Side-chain requirements of a minibinder against a YCII-related domain-containing protein

The starting design is a 91-residue minibinder that lays a β-sheet across a helix of its target, a YCII-related domain-containing protein, and runs a long loop past the neighbouring strands. Everything said here about binding comes from computed structures and computed outcomes, with nothing measured.

Target sequence: MKFLMLVFSDPARSSDEEPPVPIEQWVEEAYGSGKATDGDRLRPSAEARTIRRRDGEVRVTDGPATPAHVEIAGFDILECADMEEAIALAGRHPMATAGIIELRPAWPLDL

Starting binder sequence: MIKLTKEDKKLIKELIKKYKLKFVKSKEEKNYILYELKNKDITVRIKFFKNKNVAIFFYDEKGYLYLYYIRVGKGKPFNYIYFYFFKKKKR

Here is the predicted structure of the unmutated complex.
Amino acid sequence: MKFLMLVFSDPARSSDEEPPVPIEQWVEEAYGSGKATDGDRLRPSAEARTIRRRDGEVRVTDGPATPAHVEIAGFDILECADMEEAIALAGRHPMATAGIIELRPAWPLDL
Amino acid sequence: MIKLTKEDKKLIKELIKKYKLKFVKSKEEKNYILYELKNKDITVRIKFFKNKNVAIFFYDEKGYLYLYYIRVGKGKPFNYIYFYFFKKKKR
């Protein structure tokens, strides 16, 4: 199963809680095994552009489509057996401790 | 036995040139080959995984991780910065 793993910074969270593993170990577990297949960090949401087409015209506005109190900082693409495995992997990521992680299962076309 | 590709060897040379690094060591582990490169300001550790993925870790002079990149197969490297996590990690 493919998952979009969204990584958020949470400016309201102030904690000294240690993650279960350092990021180096998480990278080995995820990318070294092939359970993560792509990812990147994202520029701040203020640099986003929101695009709509209305009455045949493209309209572009500055910023994200959905303003929020938390900031998307990055993403990974996961390939796990199921949601339970994806949660276990994501939960070990240091940003699950220091921030927030959201998993979105992909809904592939039937091919 | 893990073998470095031409692209892996090129990456090592490019990092040495770009950051003026000296080779420190390499070591084969079960699932990756580790390369360590260093100058007085930074240490760079590279993991070449069996599946041909590559992780590149950058540490400051105090040993704190401040930057890393991943290359998936032959793809372009991408990076991920979690500086709020790494400021509390001791070396």
């Amino acid at each position: 199963m493919k998952f979009l793993m969204l990584v958020f910074s949470d400016p309201a969270r102030s904690s000294d809680e240690e993650p279960p593993v350092p990021i180096e170990q998480w990278v080995e577990e995820a990318y070294g095994s092939g359970k993560a297949t792509d990812g990147d960090r994202l520029r701040p949401s203020a640099e986003a552009r929101t695009i709509r087409r209305r009455d045949g015209e493209v309209r572009v506005t500055d910023g994200p489509a959905t303003p929020a109190h938390v900031e998307i900082a990055g993403f990974d693409i996961l390939e796990c057996a199921d949601m339970e495995e994806a949660i276990a992997l994501a939960g070990r990521h240091p940003m699950a401790t220091a921030g927030i992680i959201e998993l979105r299962p992909a809904w592939p076309l039937d091919l | 036995m893990i073998k470095l590709t031409k692209e892996d060897k090129k990456l090592i040379k490019e990092l040495i040139k770009k950051y003026k690094l000296k080779f420190v060591k390499s070591k084969e582990e079960k699932n990756y080959i580790l390369y360590e490169l260093k100058n007085k300001d930074i240490t760079v550790r590279i993991k070449f995984f069996k599946n041909k993925n590559v992780a590149i870790f950058f540490y400051d002079e105090k040993g704190y991780l401040y930057l890393y990149y991943i290359r998936v197969g032959k793809g372009k490297p991408f990076n991920y910065i979690y500086f709020y996590f790494f400021k509390k990690k001791k070396r």

On the target helix, Glu24 accepts a hydrogen bond from binder Tyr59, and Glu28 forms a salt bridge with binder Lys47. The binder's Phe49, Phe57, Tyr68 and Ile70 cover the helix surface from Ile23 to Gly32, while its Asn51 and Asn53 hydrogen-bond to the backbone at the helix end. In the binder's long loop, residues 78 to 81 follow the target strand from Asp38 to Arg41, and Phe85 rests on target Pro94, Met95 and Ala98. Each trial makes substitutions in the baseline, the best design up to that point.

The first trial swaps in F49L, which is predicted to leave the binder weaker. Phe49, on the binder's third strand, lies against target Glu28 and Gly32. Leucine only grazes these and Tyr31, and the pose shifts. Glycine leaves the helix backbone exposed, and a broad ring probably covers that flat spot better than a branched side chain. Phe49 stays.

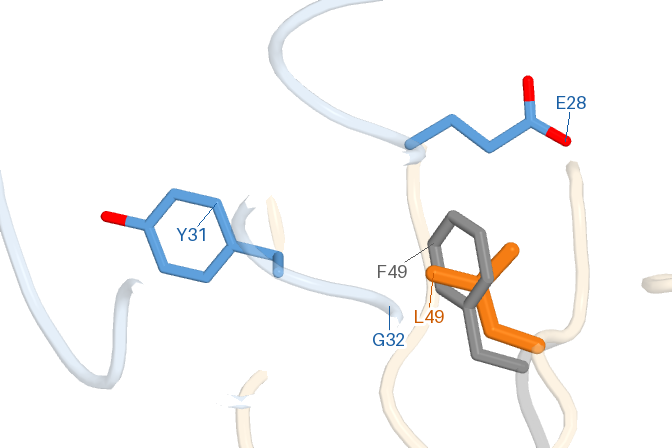
F49L beside target Glu28, Tyr31 and Gly32, with the old side chain in gray, the new one in orange and target residues in blue. The close-ups each come from a single predicted structure, whose polar contacts are dashed; the description keeps to bonds found in a majority of the models.

For the variant combining Y59L, I70V and F78Y, predicted affinity falls steeply. No reliable pose emerges, so only the old contacts can guide interpretation. Leucine on the fourth strand cannot supply Tyr59's hydrogen bond to target Glu24, valine on the fifth has less reach toward target Val27 and Tyr31, and the loop ring over target Tyr31 and Asp38 to Asp40 acquires a hydroxyl. Any of these could be responsible, and none is kept.

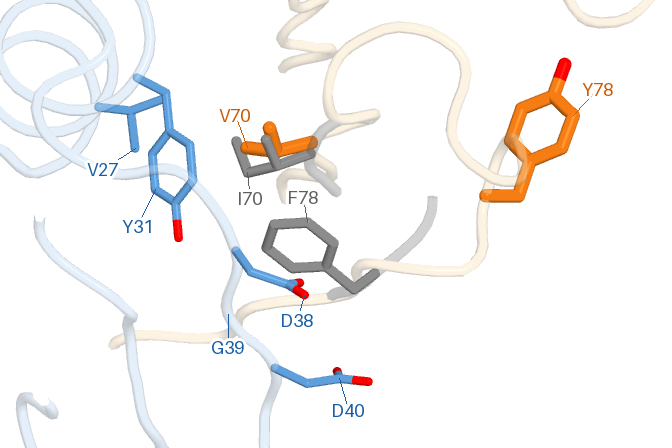
I70V and F78Y with target Val27, Tyr31 and Asp38 to Asp40.

The model suggests that N79R with I81Y leaves the strength of the interface about unchanged. In a shifted pose, binder Arg79 gives up a backbone hydrogen bond with target Arg41 for a salt bridge to Asp38, a hydrogen bond to the Gly39 backbone and packing on Asp40. Its loop neighbour at 81 leaves target Arg41 to lie on Asp40 and hydrogen-bond to Asp76. These pairings suit an acidic patch, but exposed polar groups must shed water to meet, which may cancel the gain. The baseline stands.

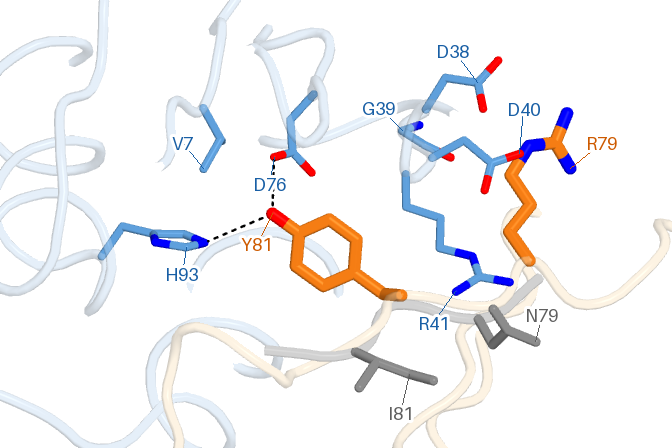
N79R and I81Y near target Asp38 to Arg41 and Asp76, with the old binder laid onto the new pose.

Introducing F49L, I70L and F78H is expected to give a much weaker binder. The complex cannot be modelled with confidence. Beyond the leucine at 49, unfavourable by itself, the trial reshapes the binder side chain on target Val27 and Tyr31 and puts a smaller, more polar ring beside target Asp38 to Asp40. Several trimmed or reshaped contacts may add up, and all three substitutions are discarded.

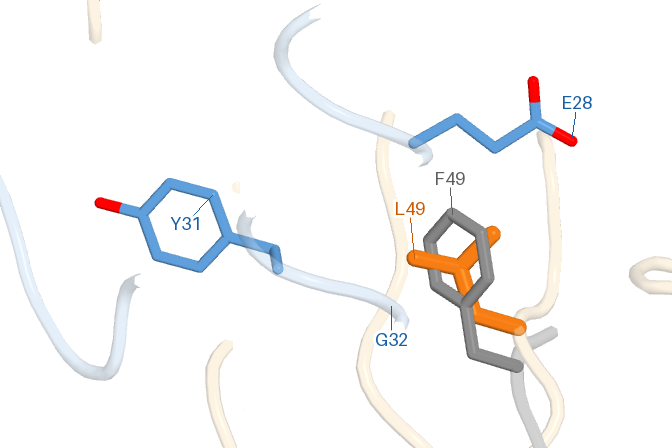
F49L with target Glu28, Tyr31 and Gly32.

With F85T, computed affinity stays about level. Threonine abandons the loop's contacts from this position to target Pro94, Met95 and Ala98, while binder Phe86 picks up Ala98. Either the neighbour compensates or the ring at 85 contributes little in this design. The baseline keeps Phe85.

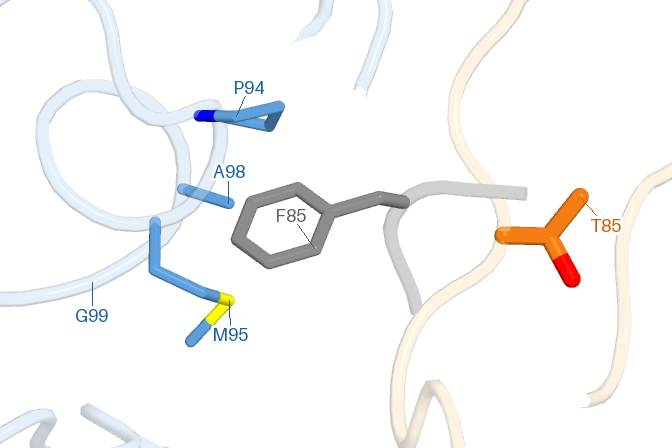
F85T next to target Pro94, Met95, Ala98 and Gly99.

According to the model, N53K with F78L greatly weakens the interface. No trustworthy pose is found. Asn53, on the binder's fourth strand, hydrogen-bonds to the backbone of target Tyr31, a job for which a short amide seems better shaped than a long, flexible lysine. Leucine meanwhile removes the ring over target Tyr31 and Asp38 to Asp40. The pair is dropped; Phe78 has been replaced in each of the severe losses so far, but never alone.

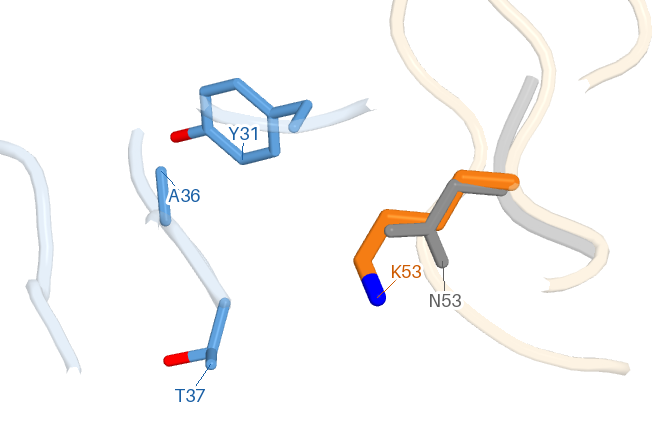
N53K near target Tyr31, Ala36 and Thr37.

Swapping in Y84P is predicted to make the binder stronger. Neither tyrosine nor proline at this loop position holds a steady contact with the target, so contacts do not explain the gain. Proline restricts the backbone and may help hold the loop in its bound shape. Pro84 enters the baseline.

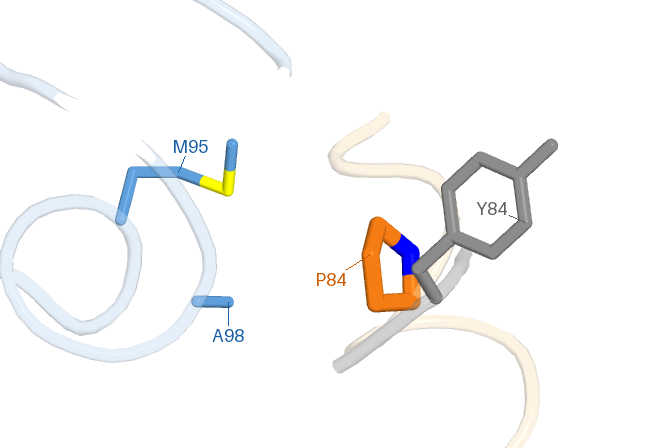
Y84P with target Met95 and Ala98.

For the K47Y and K88E variant, predicted affinity rises. On the binder's third strand, Lys47's salt bridge with target Glu28 gives way to a tyrosine that lies against Glu24 and hydrogen-bonds to it. Loop position 88, previously without a steady partner, now packs on target Pro22 and Ile23 and hydrogen-bonds to the Ile23 backbone. A carboxylate is well suited to the free backbone amides at the start of a helix. As the pose shifts, binder Arg45 forms a salt bridge with target Glu24 and binder Phe49 reaches Val27, while binder Phe78 loses Tyr31, Asp38 and Gly39. Both substitutions are carried forward, their separate shares unknown.

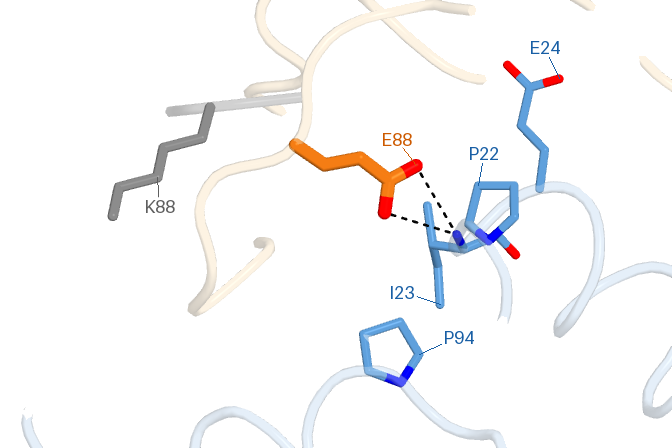
K88E with target Pro22, Ile23, Glu24 and Pro94.

The model indicates that F83Y leaves the interface about as strong as before. Binder Phe83 has no steady partner, and tyrosine merely brushes target Arg41, so the added hydroxyl seems to find little use in this loop arrangement. The substitution is not adopted.

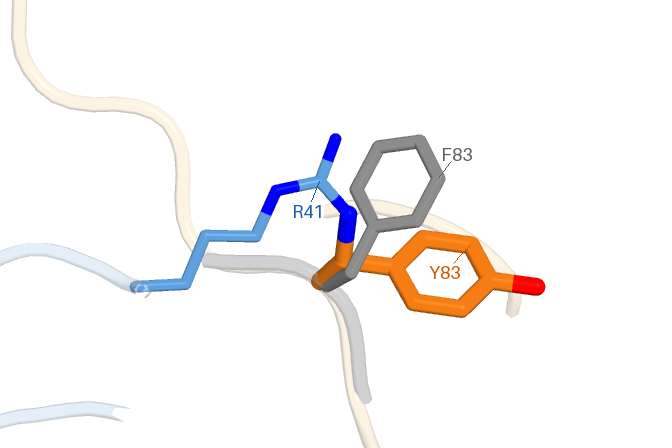
F83Y beside target Arg41.

Making V72S and Y80F together is expected to yield a weaker binder. Val72, in the binder loop just after the fifth strand, packs on target Tyr31 and Thr37; serine trades this for a hydrogen bond to the Thr37 backbone. Position 80 goes from skimming target Asp40 to resting on Tyr31, Gly39 and Asp40. The lost nonpolar cover at 72 may outweigh that new packing, though the two are not tested apart. Neither is retained.

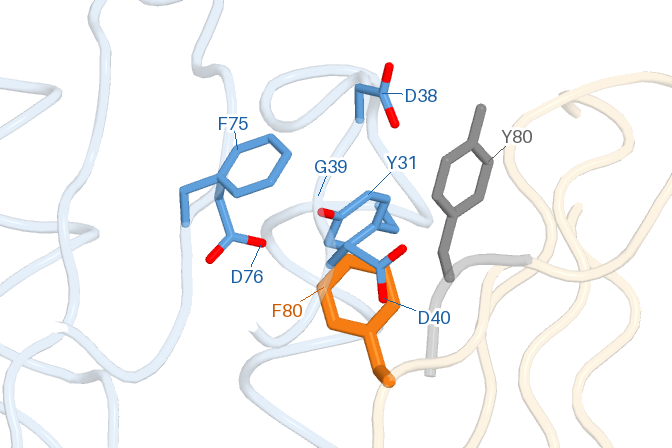
Y80F near target Tyr31, Asp38 to Asp40, Phe75 and Asp76, with the old binder laid onto the new pose.

With P77K, I81M and F83Y, computed affinity rises. All three lie in the binder's long loop, and position 77 has no steady target contact before or after. Where Ile81 only grazed target Asp40 and Arg41, the longer, flexible methionine settles on Tyr31, Gly39 and Asp40. Tyr83 now sits against target Val7, Ala73, Gly74, His93 and Met95, a largely nonpolar site suited to a ring. Since F83Y alone made little difference, its companions probably let the loop rearrange and deliver it there. All three join the baseline.

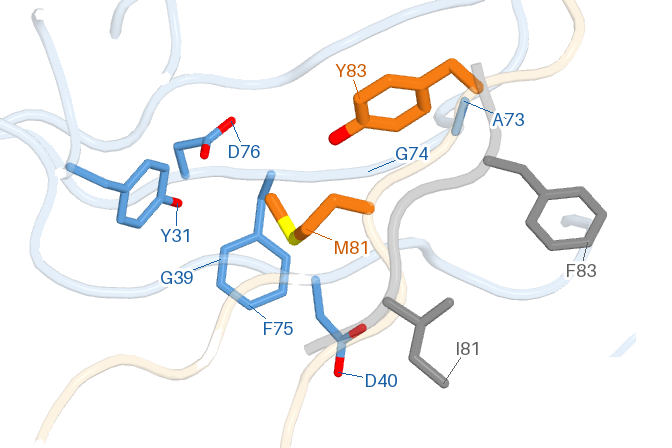
I81M and F83Y with target Tyr31, Gly39, Asp40 and Ala73 to Asp76, the old binder laid onto the new pose.

In the model, V72G, G75K and Y80P together severely weaken the interface. No dependable pose remains. Glycine removes the binder side chain that covers target Tyr31 and Thr37, and lysine restricts a flexible loop position with no steady target contact. Binder Tyr80 by now packs on target Arg41 and shares a backbone hydrogen bond with it, which proline, lacking an amide hydrogen, could disrupt. The baseline is unchanged.

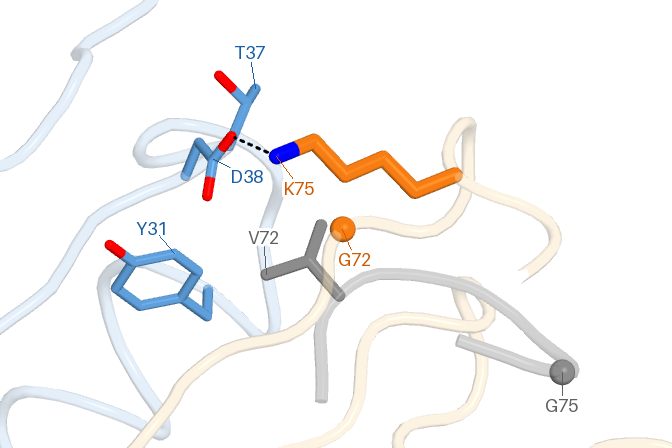
V72G and G75K near target Tyr31, Thr37 and Asp38.

Swapping in L34F and F85Y is predicted to leave an about equally good binder. Position 34, on the binder's second strand, makes no steady target contact with either side chain. At 85, tyrosine keeps the packing that phenylalanine now has on target Ser9 and Met95, so the hydroxyl appears tolerated. Neither is taken up.

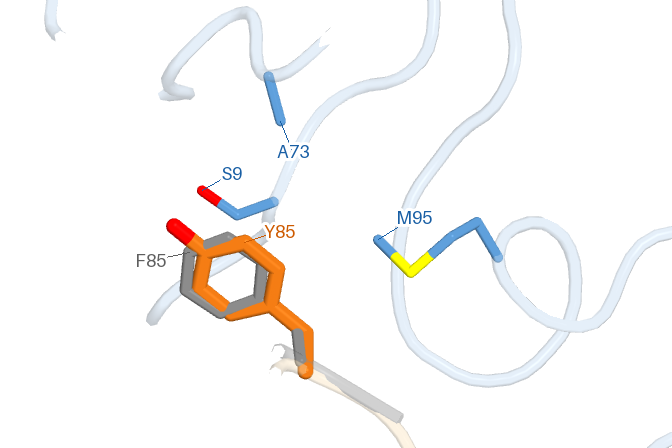
F85Y with target Ser9, Ala73 and Met95.

For the variant with F85Y, F86Y and E88R, predicted affinity falls. Binder Tyr85 moves from target Ser9 and Met95 to Ala98, and Tyr86 keeps Ile23 but loses Pro94 and Met95. Arg88 leaves target Pro22 and Ile23 for a salt bridge with Asp16. Binder Tyr82 and Pro84 gain some packing, but binder Met81 and Tyr83 lose some of theirs. As F85Y was tolerated earlier, the likelier causes are the hydroxyl at 86, facing a nonpolar surface, and the charge reversal at 88. The set is rejected.

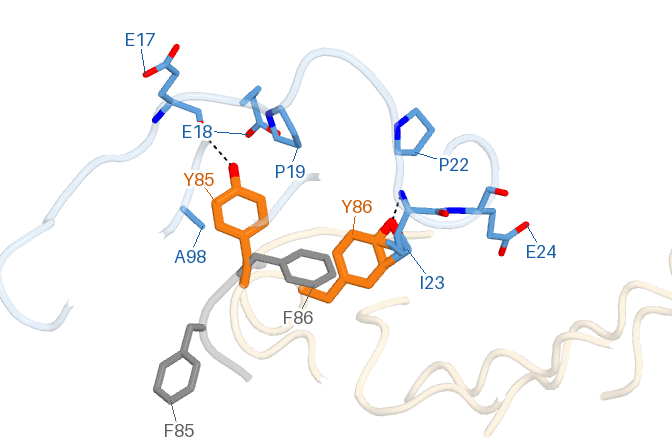
F85Y and F86Y with target Glu17 to Pro19, Pro22 to Glu24 and Ala98.

The model predicts that Y68T with N79Y weakens the interface. Tyr68, on the binder's fifth strand, covers target Ile23 and Val27, and the short threonine holds neither. In the loop, Tyr79 exchanges asparagine's hydrogen bond to the target Gly39 backbone for one to Tyr31, and packs on Tyr31, Gly39 and Asp40. Binder Met81 loses the latter two, and binder Tyr83 loses target Val7. The new ring seems to take over surface already served while the helix loses cover. Both are set aside.

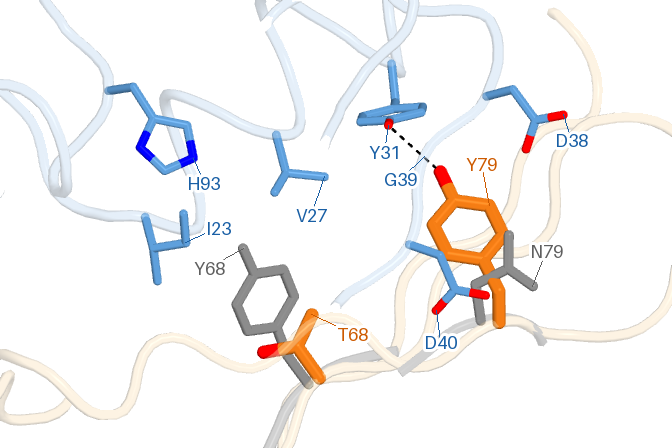
Y68T and N79Y with target Ile23, Val27, Tyr31, Asp38 to Asp40 and His93.

Introducing F49L, V72E and Y83F is expected to leave a far weaker binder. The model offers no confident placement. Leucine again replaces the ring on the target helix, glutamate puts a charge where valine met target Tyr31 and Thr37, close to the acidic Asp38, and the binder ring beside target His93 loses its hydroxyl. The blame cannot be divided, and none is kept.

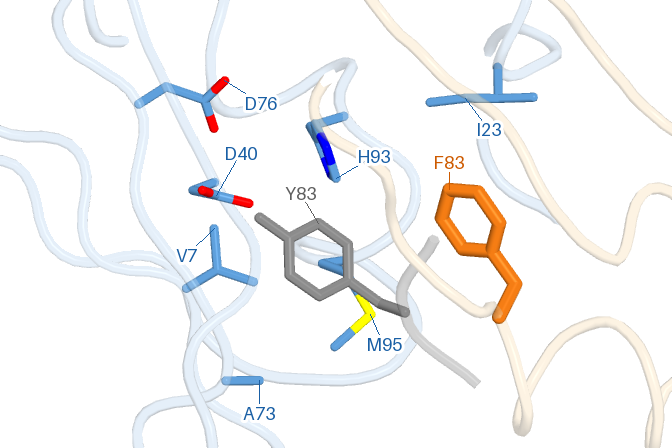
Y83F with target Val7, Asp40, Ala73, Asp76, His93 and Met95, the variant laid onto the earlier design's pose.

With M81I, Y83L and E88K, computed affinity falls sharply. Binder Ile81 leaves target Tyr31, Gly39 and Asp40 and barely reaches Arg41. Leu83 holds nothing of the site around target Val7 and Met95, and Lys88 gives up Pro22 and Ile23 for a glancing contact with Ser15. Binder Phe85 also loses target Ser9. The loop lets go at several points at once, which plausibly explains the size of the loss. The baseline stands.

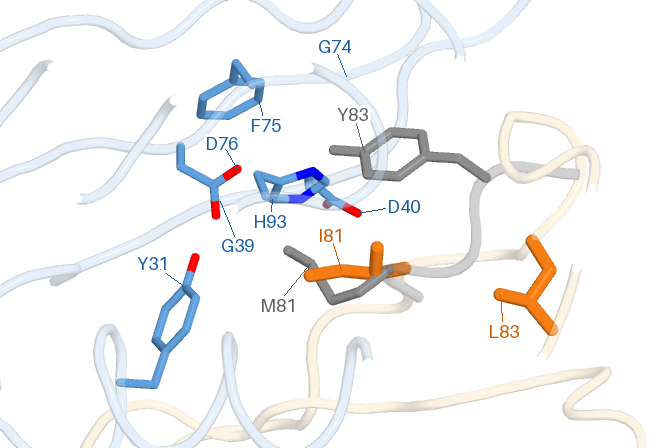
M81I and Y83L with target Tyr31, Gly39, Asp40, Gly74 to Asp76 and His93.

The best design overall thus carries K47Y, P77K, I81M, F83Y, Y84P and K88E. It is predicted to bind far better than the starting design, through a confidently modelled interface.

Final binder sequence: MIKLTKEDKKLIKELIKKYKLKFVKSKEEKNYILYELKNKDITVRIYFFKNKNVAIFFYDEKGYLYLYYIRVGKGKKFNYMYYPFFKEKKR

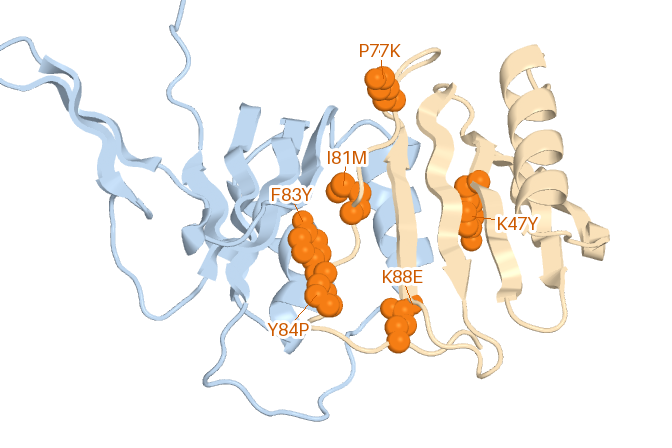
The final complex, with the target in pale blue, the binder in pale orange and side chains that differ from the start as orange spheres.

The predictions favor a binder that covers the target helix at Ile23, Val27, Tyr31 and Gly32 with aromatic and nonpolar side chains: phenylalanine at binder positions 49 and 57, tyrosine at 68, isoleucine at 70 and valine at 72. Around this core they favor well-placed polar partners, with Arg45, Tyr47 and Tyr59 meeting target Glu24, Asn51 and Asn53 at one end of the helix, and Glu88 at the other. In the loop, the favored design has methionine at 81 over target Tyr31, Gly39 and Asp40, tyrosine at 83 in the site around target Val7, Ala73 and Met95, proline at 84 and phenylalanine at 86, while 85 appears more forgiving.

The predictions argue against leucine at binder position 49. Less directly, because these substitutions come only in combination, they also disfavor shrinking 68 or 83, making 72 small or polar, putting proline at 80 and placing a positive charge at 88. New salt bridges or hydrogen bonds offer no assured gain here, especially when they come at the cost of existing packing.